# Redesigning a minibinder against a DUF1653 domain, one step at a time

The target is a DUF1653 domain-containing protein from Rhabditida.

Target sequence: MEQLQKAALKVLEEAKRDEELHSVACNMQKQPGRIYHLYQRKDGYRYFSLLCPDEWGKEEKRKEYVASYRLEPDRSWTPTSEIVKRDLQFRSLDAFLKQPPFKIE

Starting binder sequence: SKELEKQIKNLIKMLEKGASDGEKESKKEKERVKALMKDFKGNPSFLVRFFRQLVLNMIEKMKKGKDPNVLSKKDAKEFKDSLKFLLEMVESN

A model of the two together, with the target as the first chain:
Amino acid sequence: MEQLQKAALKVLEEAKRDEELHSVACNMQKQPGRIYHLYQRKDGYRYFSLLCPDEWGKEEKRKEYVASYRLEPDRSWTPTSEIVKRDLQFRSLDAFLKQPPFKIE
Amino acid sequence: SKELEKQIKNLIKMLEKGASDGEKESKKEKERVKALMKDFKGNPSFLVRFFRQLVLNMIEKMKKGKDPNVLSKKDAKEFKDSLKFLLEMVESN
Repeated sequence: MEQLQKAALKVLEEAKRDEELHSVACNMQKQPGRIYHLYQRKDGYRYFSLLCPDEWGKEEKRKEYVASYRLEPDRSWTPTSEIVKRDLQFRSLDAFLKQPPFKIE
Repeated sequence: SKELEKQIKNLIKMLEKGASDGEKESKKEKERVKALMKDFKGNPSFLVRFFRQLVLNMIEKMKKGKDPNVLSKKDAKEFKDSLKFLLEMVESN
């Protein structure tokens, strides 16, 4: 049952983060596969932009920058630091489910 | 969905080769998980994500062992029990 709780907590954590990120102000229609950059002003107001801090070229934007996320086709959000890991995991998962190679010892 | 049920049942069948049951002590843990899942119960996409996460955890556990294609009898039993619980949730929807 330890694995059951571990998986449930992971999915719940991700679902909560996804809900919070979907509530962030965004003046454009979000597209799966795109990377969005999260900013937070000093007053706590949060918003998404397609421009990363370097593309803005302003010190103010570097200070406001929080994190970057890719929107997934299932409408979940992946932090850009985790994209490579996530894509590798999903390739492994798809291959595993097609032909599970494991033995039990 | 029926596809999800089929995938879960197939994986349980493979895990049963190396494990028998003995299940008990997990009543408290099952109740904790049911409480955690209450707000998302019945959501098909959430159940799919749960299944995928269980399988990812299984793969990760095997990679930490000596042979990434080998699952211990203890781990096989634990994952089998977890998948049976998930199947129960899927079938009750």

Everything said below about binding, structures and outcomes alike, was computed by prediction, not measured.

## Glu29 to Arg, Phe50 to Tyr, Arg52 to Ser and Met58 to Gln

When these four mutations were introduced together into the starting design, predicted binding to the target was weakened by a large margin, so the starting design stayed the current lead. On binder helix 2, Glu29 had packed on target Gln5; Arg29 formed a salt bridge with target Glu2 instead. On helix 3, Tyr50 kept the contacts of Phe50 with target Ala7 and Ala8 and added Leu4. The losses were nearby: Arg52 had lain against target Phe90 and Leu93, which Ser52 hardly reached, and Met58 had covered Phe96 and Phe102, where Gln58 held nothing steadily. Losing two large side chains from a greasy surface may explain the drop, but the four were not separated.

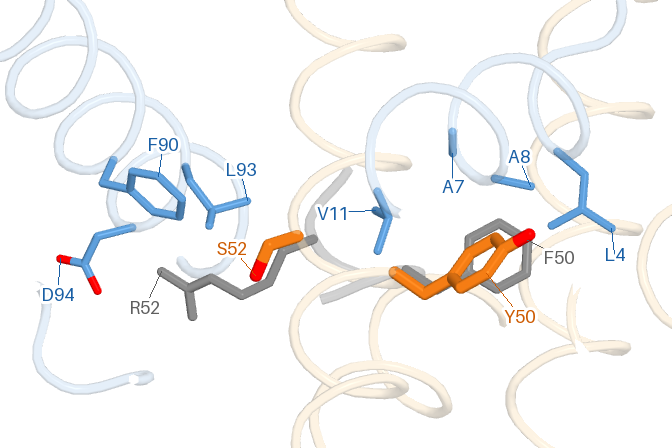
Close-up of Phe50 to Tyr and Arg52 to Ser, with target residues Leu4, Ala7, Ala8, Val11, Phe90, Leu93 and Asp94; the old side chains are gray, the new ones orange and the target's blue. Dashes in these pictures mark polar contacts in a single prediction; a bond that most other predictions lack is treated as absent in the text.

## Glu60 to Trp, Asn69 to Trp, Val70 to Gln and Ser82 to Leu

Consider this set of four. Relative to the current lead, the affinity of this binder for the target was predicted to be far lower, and the set was dropped. In the lead, Asn69, in a loop, paired backbone to backbone with target Lys103, Val70 packed on Glu105, and Ser82 on helix 4 sat against Leu4. Glu60 had no steady contact. The variant's placement on the target was too uncertain to read new contacts from. Two added tryptophans may simply have been too bulky, but no single mutation can be blamed.

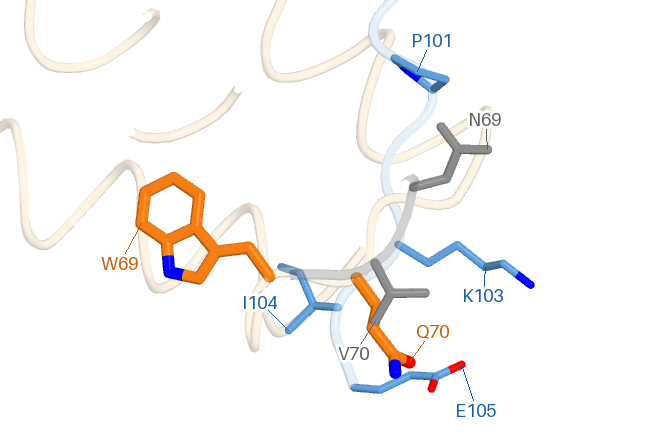
Close-up of Asn69 to Trp and Val70 to Gln, with the variant laid onto the earlier design's pose, near target residues Pro101, Lys103, Ile104 and Glu105.

## Val70 to Thr

So here's the deal with the Val70 to Thr variant: it was predicted to bind the target about the same, and the current lead was kept. Val70 lies on the binder's short strand, against target Glu105. Thr70 kept that contact, and Leu11 on helix 1 picked up target Phe96. Threonine is close to valine in size, which probably explains why so little changed.

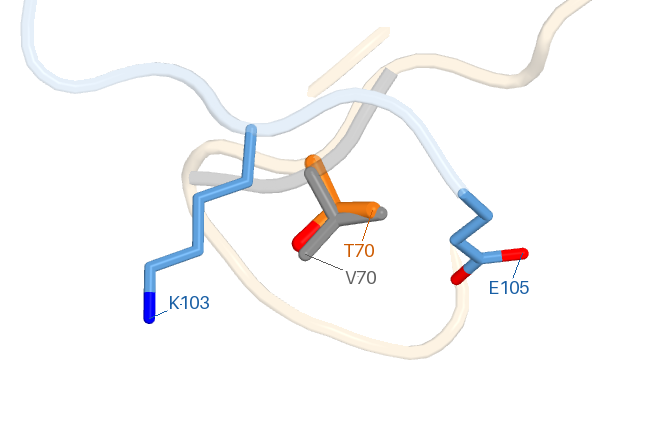
Close-up of Val70 to Thr, with target residues Lys103 and Glu105.

## Leu11 to Val, Leu56 to Phe, Ala76 to Gly and Glu78 to Arg

When these four mutations went into the current lead, binding to the target was predicted to be much weaker, and they were not kept. Leu11 had only grazed target Phe96 and Phe102. Leu56 on helix 3 had packed on Gln89, and Ala76 on helix 4 on Ile104. Glu78, also on helix 4, had hydrogen-bonded through its side chain to the backbone of target Glu2 and Gln3, despite the like charge of Glu2 nearby. The new complex was not predicted reliably enough to show what replaced these contacts, so the cause stays open.

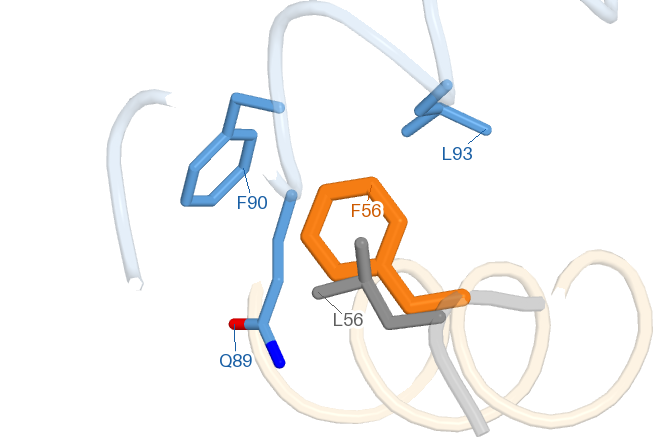
Close-up of Leu56 to Phe, with target residues Gln89, Phe90 and Leu93.

## Arg49 to Asn

Consider Arg49 to Asn. Relative to the current lead, the predicted affinity of this binder for the target was neither raised nor lowered, and the lead stood. Arg49, on helix 3, had made salt bridges with target Glu14 and Asp18. Asn49 has no charge and only brushed Val11. Losing both bridges at so little predicted cost suggests that they contributed little overall.

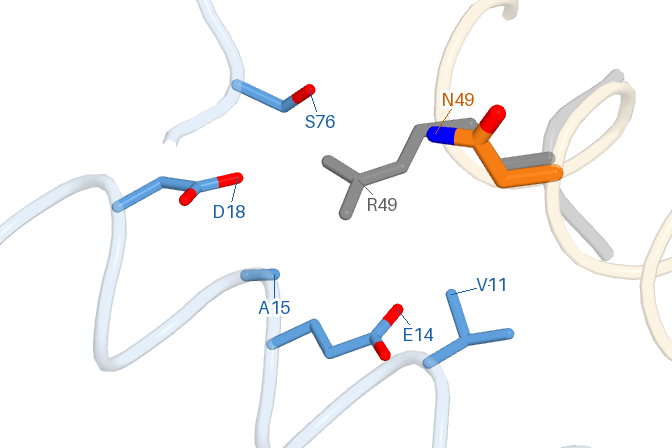
Close-up of Arg49 to Asn, with target residues Val11, Glu14, Ala15, Asp18 and Ser76.

## Gln7 to His, Leu11 to Ala, Phe50 to Asn and Phe51 to Leu

So here's the deal with this four-mutation variant: it was predicted to bind the target far worse, and it was discarded. Gln7 and Leu11, both on helix 1, had made only marginal contact, with target Leu97 and with Phe96 and Phe102 respectively. The helix 3 pair mattered more on paper: Phe50 packed on Ala7 and Ala8, and Phe51 on Leu97. The variant had no dependable pose, so its contacts are unknown. Putting polar asparagine in place of an aromatic ring against two alanines is a plausible culprit, though not an isolated one.

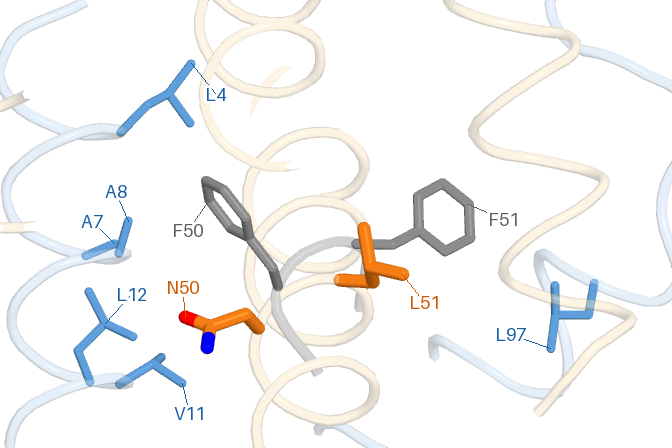
Close-up of Phe50 to Asn and Phe51 to Leu, with target residues Leu4, Ala7, Ala8, Val11, Leu12 and Leu97.

## Glu29 to Asp

When Glu29 to Asp was introduced into the current lead, predicted binding to the target was left essentially unchanged, and the lead was retained. Glu29 had packed on target Gln5; Asp29, with the same charge on a shorter side chain, lost that and only skimmed Met1. The contact with Gln5 seems to have carried little weight in this background.

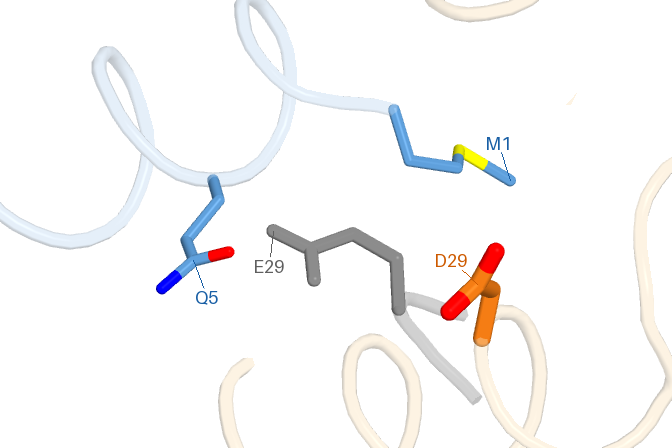
Close-up of Glu29 to Asp, with target residues Met1 and Gln5.

## Phe40 to Tyr

Consider Phe40 to Tyr. Relative to the current lead, the affinity of this binder for the target was predicted to be higher, and the variant became the new lead. Phe40 sits in the loop between helices 2 and 3, where it packed on target Leu12 and Ala15. Tyr40 kept both contacts, reached Glu19 as well and formed a hydrogen bond with it. The likely reason is that tyrosine kept the aromatic ring and added a polar group beside a charged residue.

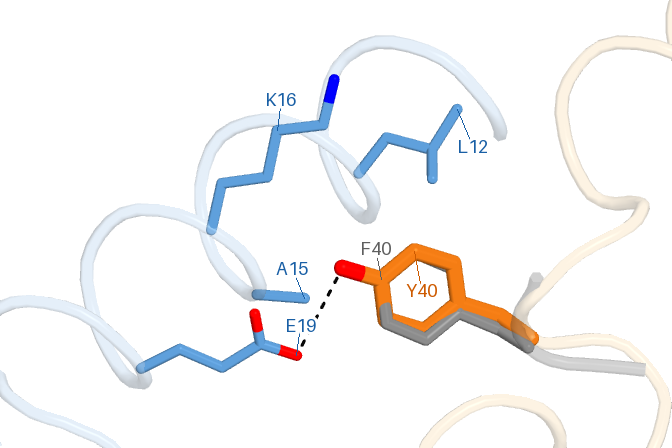
Close-up of Phe40 to Tyr, with target residues Leu12, Ala15, Lys16 and Glu19.

## Leu11 to Lys, Glu29 to Gln, Phe46 to Tyr and Asn69 to Arg

So here's the deal with this variant, built on the Tyr40 lead: it was predicted to bind the target far worse, and Tyr40 went forward without it. Leu11 had packed on target Pro100 in this lead, while Lys11 held nothing steadily. Glu29 had bonded to the backbone of Leu4 and Gln5; Gln29 barely met Glu2. Phe46, on helix 3, had covered Val11, Leu12 and Ala15, but Tyr46 kept only Ala15. Arg69 preserved the backbone pairing with Lys103. Arg49 gained a salt bridge with Asp74, yet Met14 and Leu15 lost packing on Pro100 and Phe102. The shrinking greasy contact probably outweighed the new bridge.

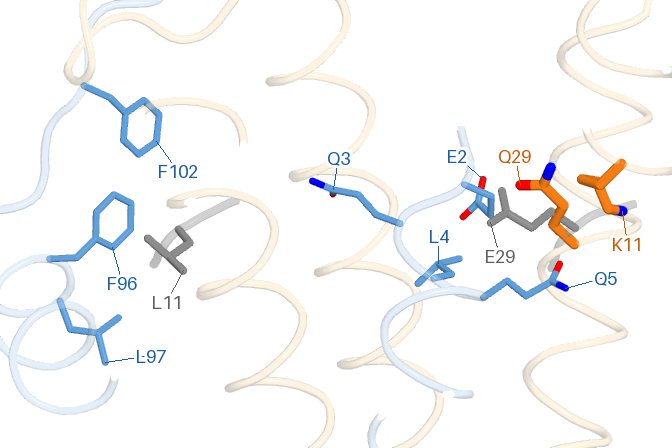
Close-up of Glu29 to Gln and Leu11 to Lys, with target residues Glu2, Gln3, Leu4, Gln5, Phe96, Leu97 and Phe102.

## Leu11 to Tyr, Glu29 to Asp, Leu36 to Tyr and Leu54 to Ile

When these four mutations were added to the current lead, binding to the target was predicted to be weaker, and they were left out. Two of the new side chains looked good: Tyr11 spread over target Phe96, Leu97, Pro100 and Phe102, and Tyr36 on helix 2 kept Leu9 while bonding to Gln5. Against that, Asp29 lost the backbone bonds of Glu29, and Ile54 on helix 3 barely met Leu4 and Ala7, where Leu54 had packed. Arg32 also lost its bond to Gln5, and Arg52 its salt bridge with Asp74. The added contacts evidently did not make up for the losses, but which loss counted most is unclear.

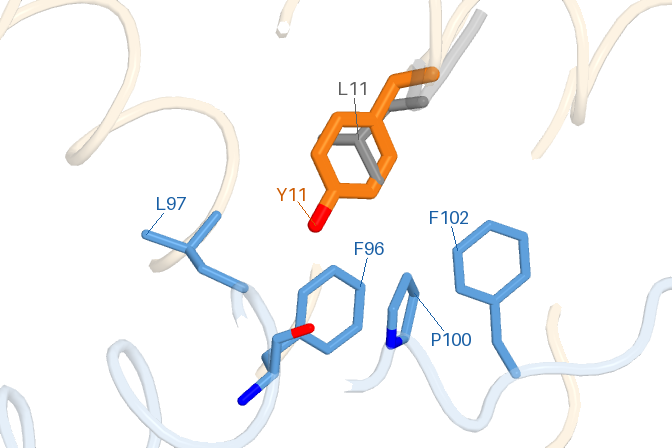
Close-up of Leu11 to Tyr, with target residues Phe96, Leu97, Pro100 and Phe102.

## Val33 to Ile, Leu36 to Ser, Asn69 to Glu and Ala76 to Trp

Consider this group of four. Relative to the current lead, the affinity of this binder for the target was predicted to be lower, and the lead stayed put. On helix 2, Ile33 packed on target Leu4 and Gln5 just as Val33 had, but Ser36 gave up the hold of Leu36 on Leu9. Glu69 kept the backbone pairing with Lys103 and touched Pro101. Trp76 kept Ile104 and gained Phe102 plus a bond to the backbone of Lys103. Glu29, though unmutated, lost its bonds to Leu4 and Gln5. Swapping a greasy leucine for small, polar serine is a reasonable suspect, not a proven one.

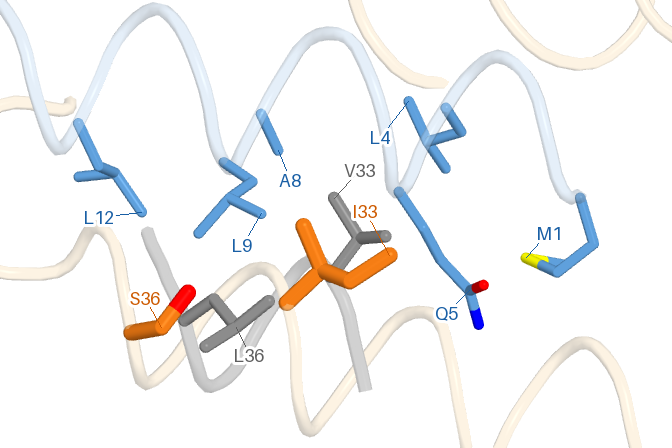
Close-up of Val33 to Ile and Leu36 to Ser, with target residues Met1, Leu4, Gln5, Ala8, Leu9 and Leu12.

## Gly18 to Ile, Phe46 to Tyr, Phe51 to Leu and Leu54 to Phe

So here's the deal with this foursome: it was predicted to bind the target far worse, so nothing from it was carried forward. Gly18, at the end of helix 1, had only grazed target Ile104. The other three are on helix 3, where Phe46 covered Val11, Leu12 and Ala15, Phe51 packed on Leu97, and Leu54 on Leu4 and Ala7. No trustworthy arrangement came out for the variant. Resizing several packed side chains at once may have spoiled the fit, but the contacts cannot confirm it.

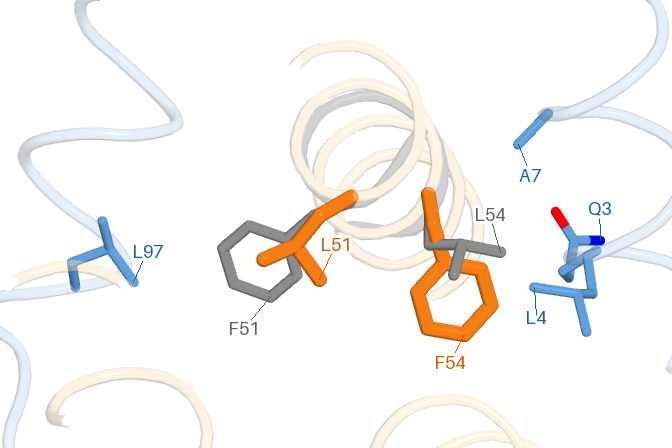
Close-up of Leu54 to Phe and Phe51 to Leu, with target residues Gln3, Leu4, Ala7 and Leu97.

## Met14 to Asn, Glu31 to Asp, Arg32 to Lys and Ser82 to Ala

When these four mutations were introduced into the current lead, predicted binding to the target was essentially unchanged, and the lead was kept. Met14, on helix 1, had packed on target Pro100 and Phe102, which Asn14 hardly touched. Residue 31 had no steady contact either way. Lys32 lost the hydrogen bond of Arg32 to Gln5, while Ala82 stayed on Leu4 as Ser82 had. Leu11 moved from Pro100 to Phe102, which may have partly covered for Met14.

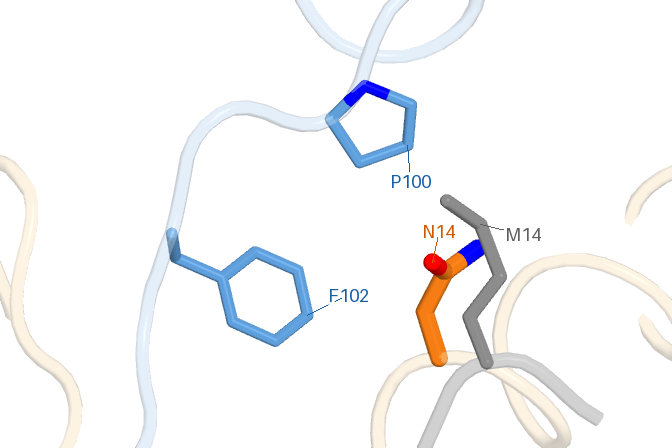
Close-up of Met14 to Asn, with target residues Pro100 and Phe102.

## Gln7 to Arg, Glu25 to Val, Lys61 to Ala and Val70 to Thr

Consider this quartet. Relative to the current lead, the affinity of this binder for the target was predicted to be higher, and all four mutations were carried into a new lead. Val25, in the loop before helix 2, packed on target Leu4, where Glu25 had touched nothing. Residue 7 stayed marginal to Leu97, and residue 61 was free of contact before and after. Thr70 kept Glu105, as it had when tried alone without clear effect. Elsewhere, Arg32 gained a salt bridge with Glu2, and Leu11 gained Phe96. A greasy valine meeting a leucine is the likeliest help, though the credit belongs to the set.

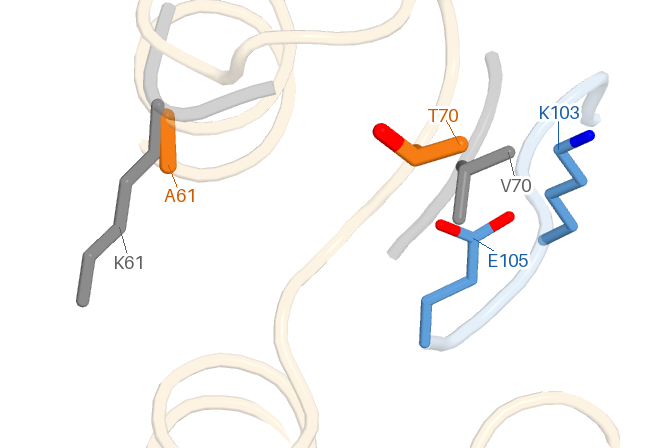
Close-up of Val70 to Thr and Lys61 to Ala, with target residues Lys103 and Glu105.

## Phe46 to Tyr

So here's the deal with the Phe46 to Tyr variant, now tested alone: it was predicted to bind the target far worse, and Phe46 stayed. Phe46 had packed on target Val11 and Ala15; Tyr46 kept only Ala15, and Tyr40 lost its hydrogen bond to Glu19. Tyrosine's extra polar group probably suits this greasy patch poorly, although the size of the drop is more than these contacts explain.

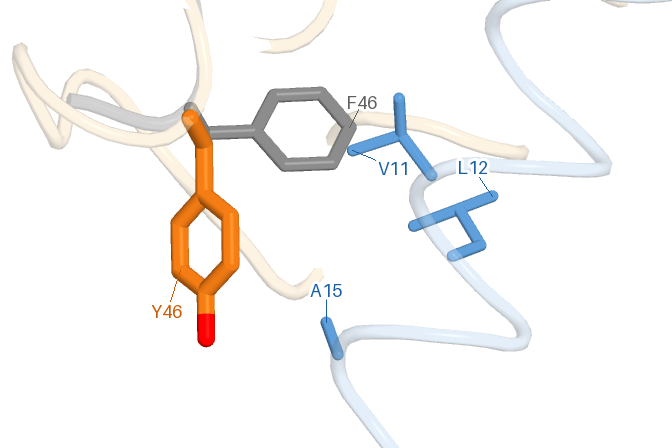
Close-up of Phe46 to Tyr, with target residues Val11, Leu12 and Ala15.

## Leu11 to Lys, Tyr40 to Glu, Lys73 to Asn and Phe85 to Tyr

When these four mutations were introduced into the current lead, binding to the target was predicted to be far weaker, and they were rejected. Lys11 lost the packing of Leu11 on target Phe96. Glu40 lost everything Tyr40 had held: Leu12, Ala15 and the bond to Glu19. On helix 4, Asn73 only skimmed Ile104 and Glu105, where Lys73 had packed, while Tyr85 kept Leu4. Val25 and Glu29 lost contacts too. Placing a negative glutamate near the target's Glu19 probably hurt, but the mutations were not separated.

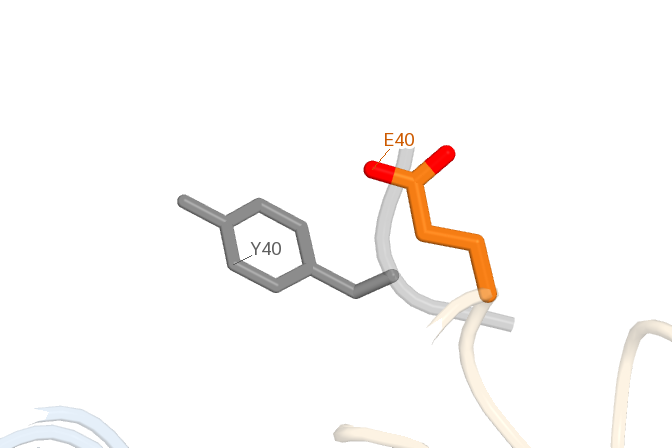
Close-up of Tyr40 to Glu, with the old binder laid onto the new pose; no target residue is close enough to be drawn.

## The overall best design

The best design was the lead carrying Phe40 to Tyr, Gln7 to Arg, Glu25 to Val, Lys61 to Ala and Val70 to Thr. It was predicted to bind far better than the starting design.

Final binder sequence: SKELEKRIKNLIKMLEKGASDGEKVSKKEKERVKALMKDYKGNPSFLVRFFRQLVLNMIEAMKKGKDPNTLSKKDAKEFKDSLKFLLEMVESN

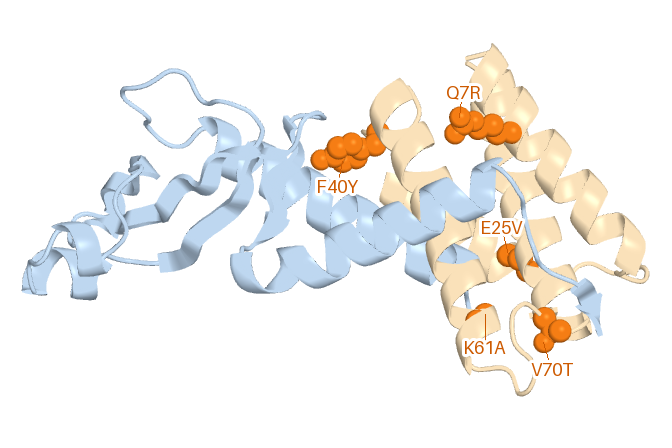
The whole final complex, with the target in pale blue, the binder in pale orange and the side chains that differ from the start as orange spheres.

## What this target wants from a binder

The predictions favor a greasy, well-fitted face on helix 3, set against the target's helices. Phe46 is the clearest case: even tyrosine, tried alone, was predicted to cost a great deal. Phe50, Phe51 and Leu54 pack on the same helical surface, and every variant that changed them fared worse, but always alongside other mutations, so keeping them is prudent rather than proven. The same goes for Leu36 on helix 2.

Position 40 is predicted to want an aromatic ring with a polar group, to cover Leu12 and Ala15 and bond with Glu19. A negative charge there looks unwise. Position 25 appears to suit a small greasy side chain facing Leu4, and position 11 a greasy one rather than lysine, though neither was tested alone.

At the edge, the backbone pairing of Asn69 and Leu71 with the target's strand is worth preserving. Position 70 tolerated valine or threonine. Losing the salt bridges of Arg49, or shortening Glu29, cost little when tried alone in the starting design, so the predictions favor guarding the greasy core before polishing charges at the rim.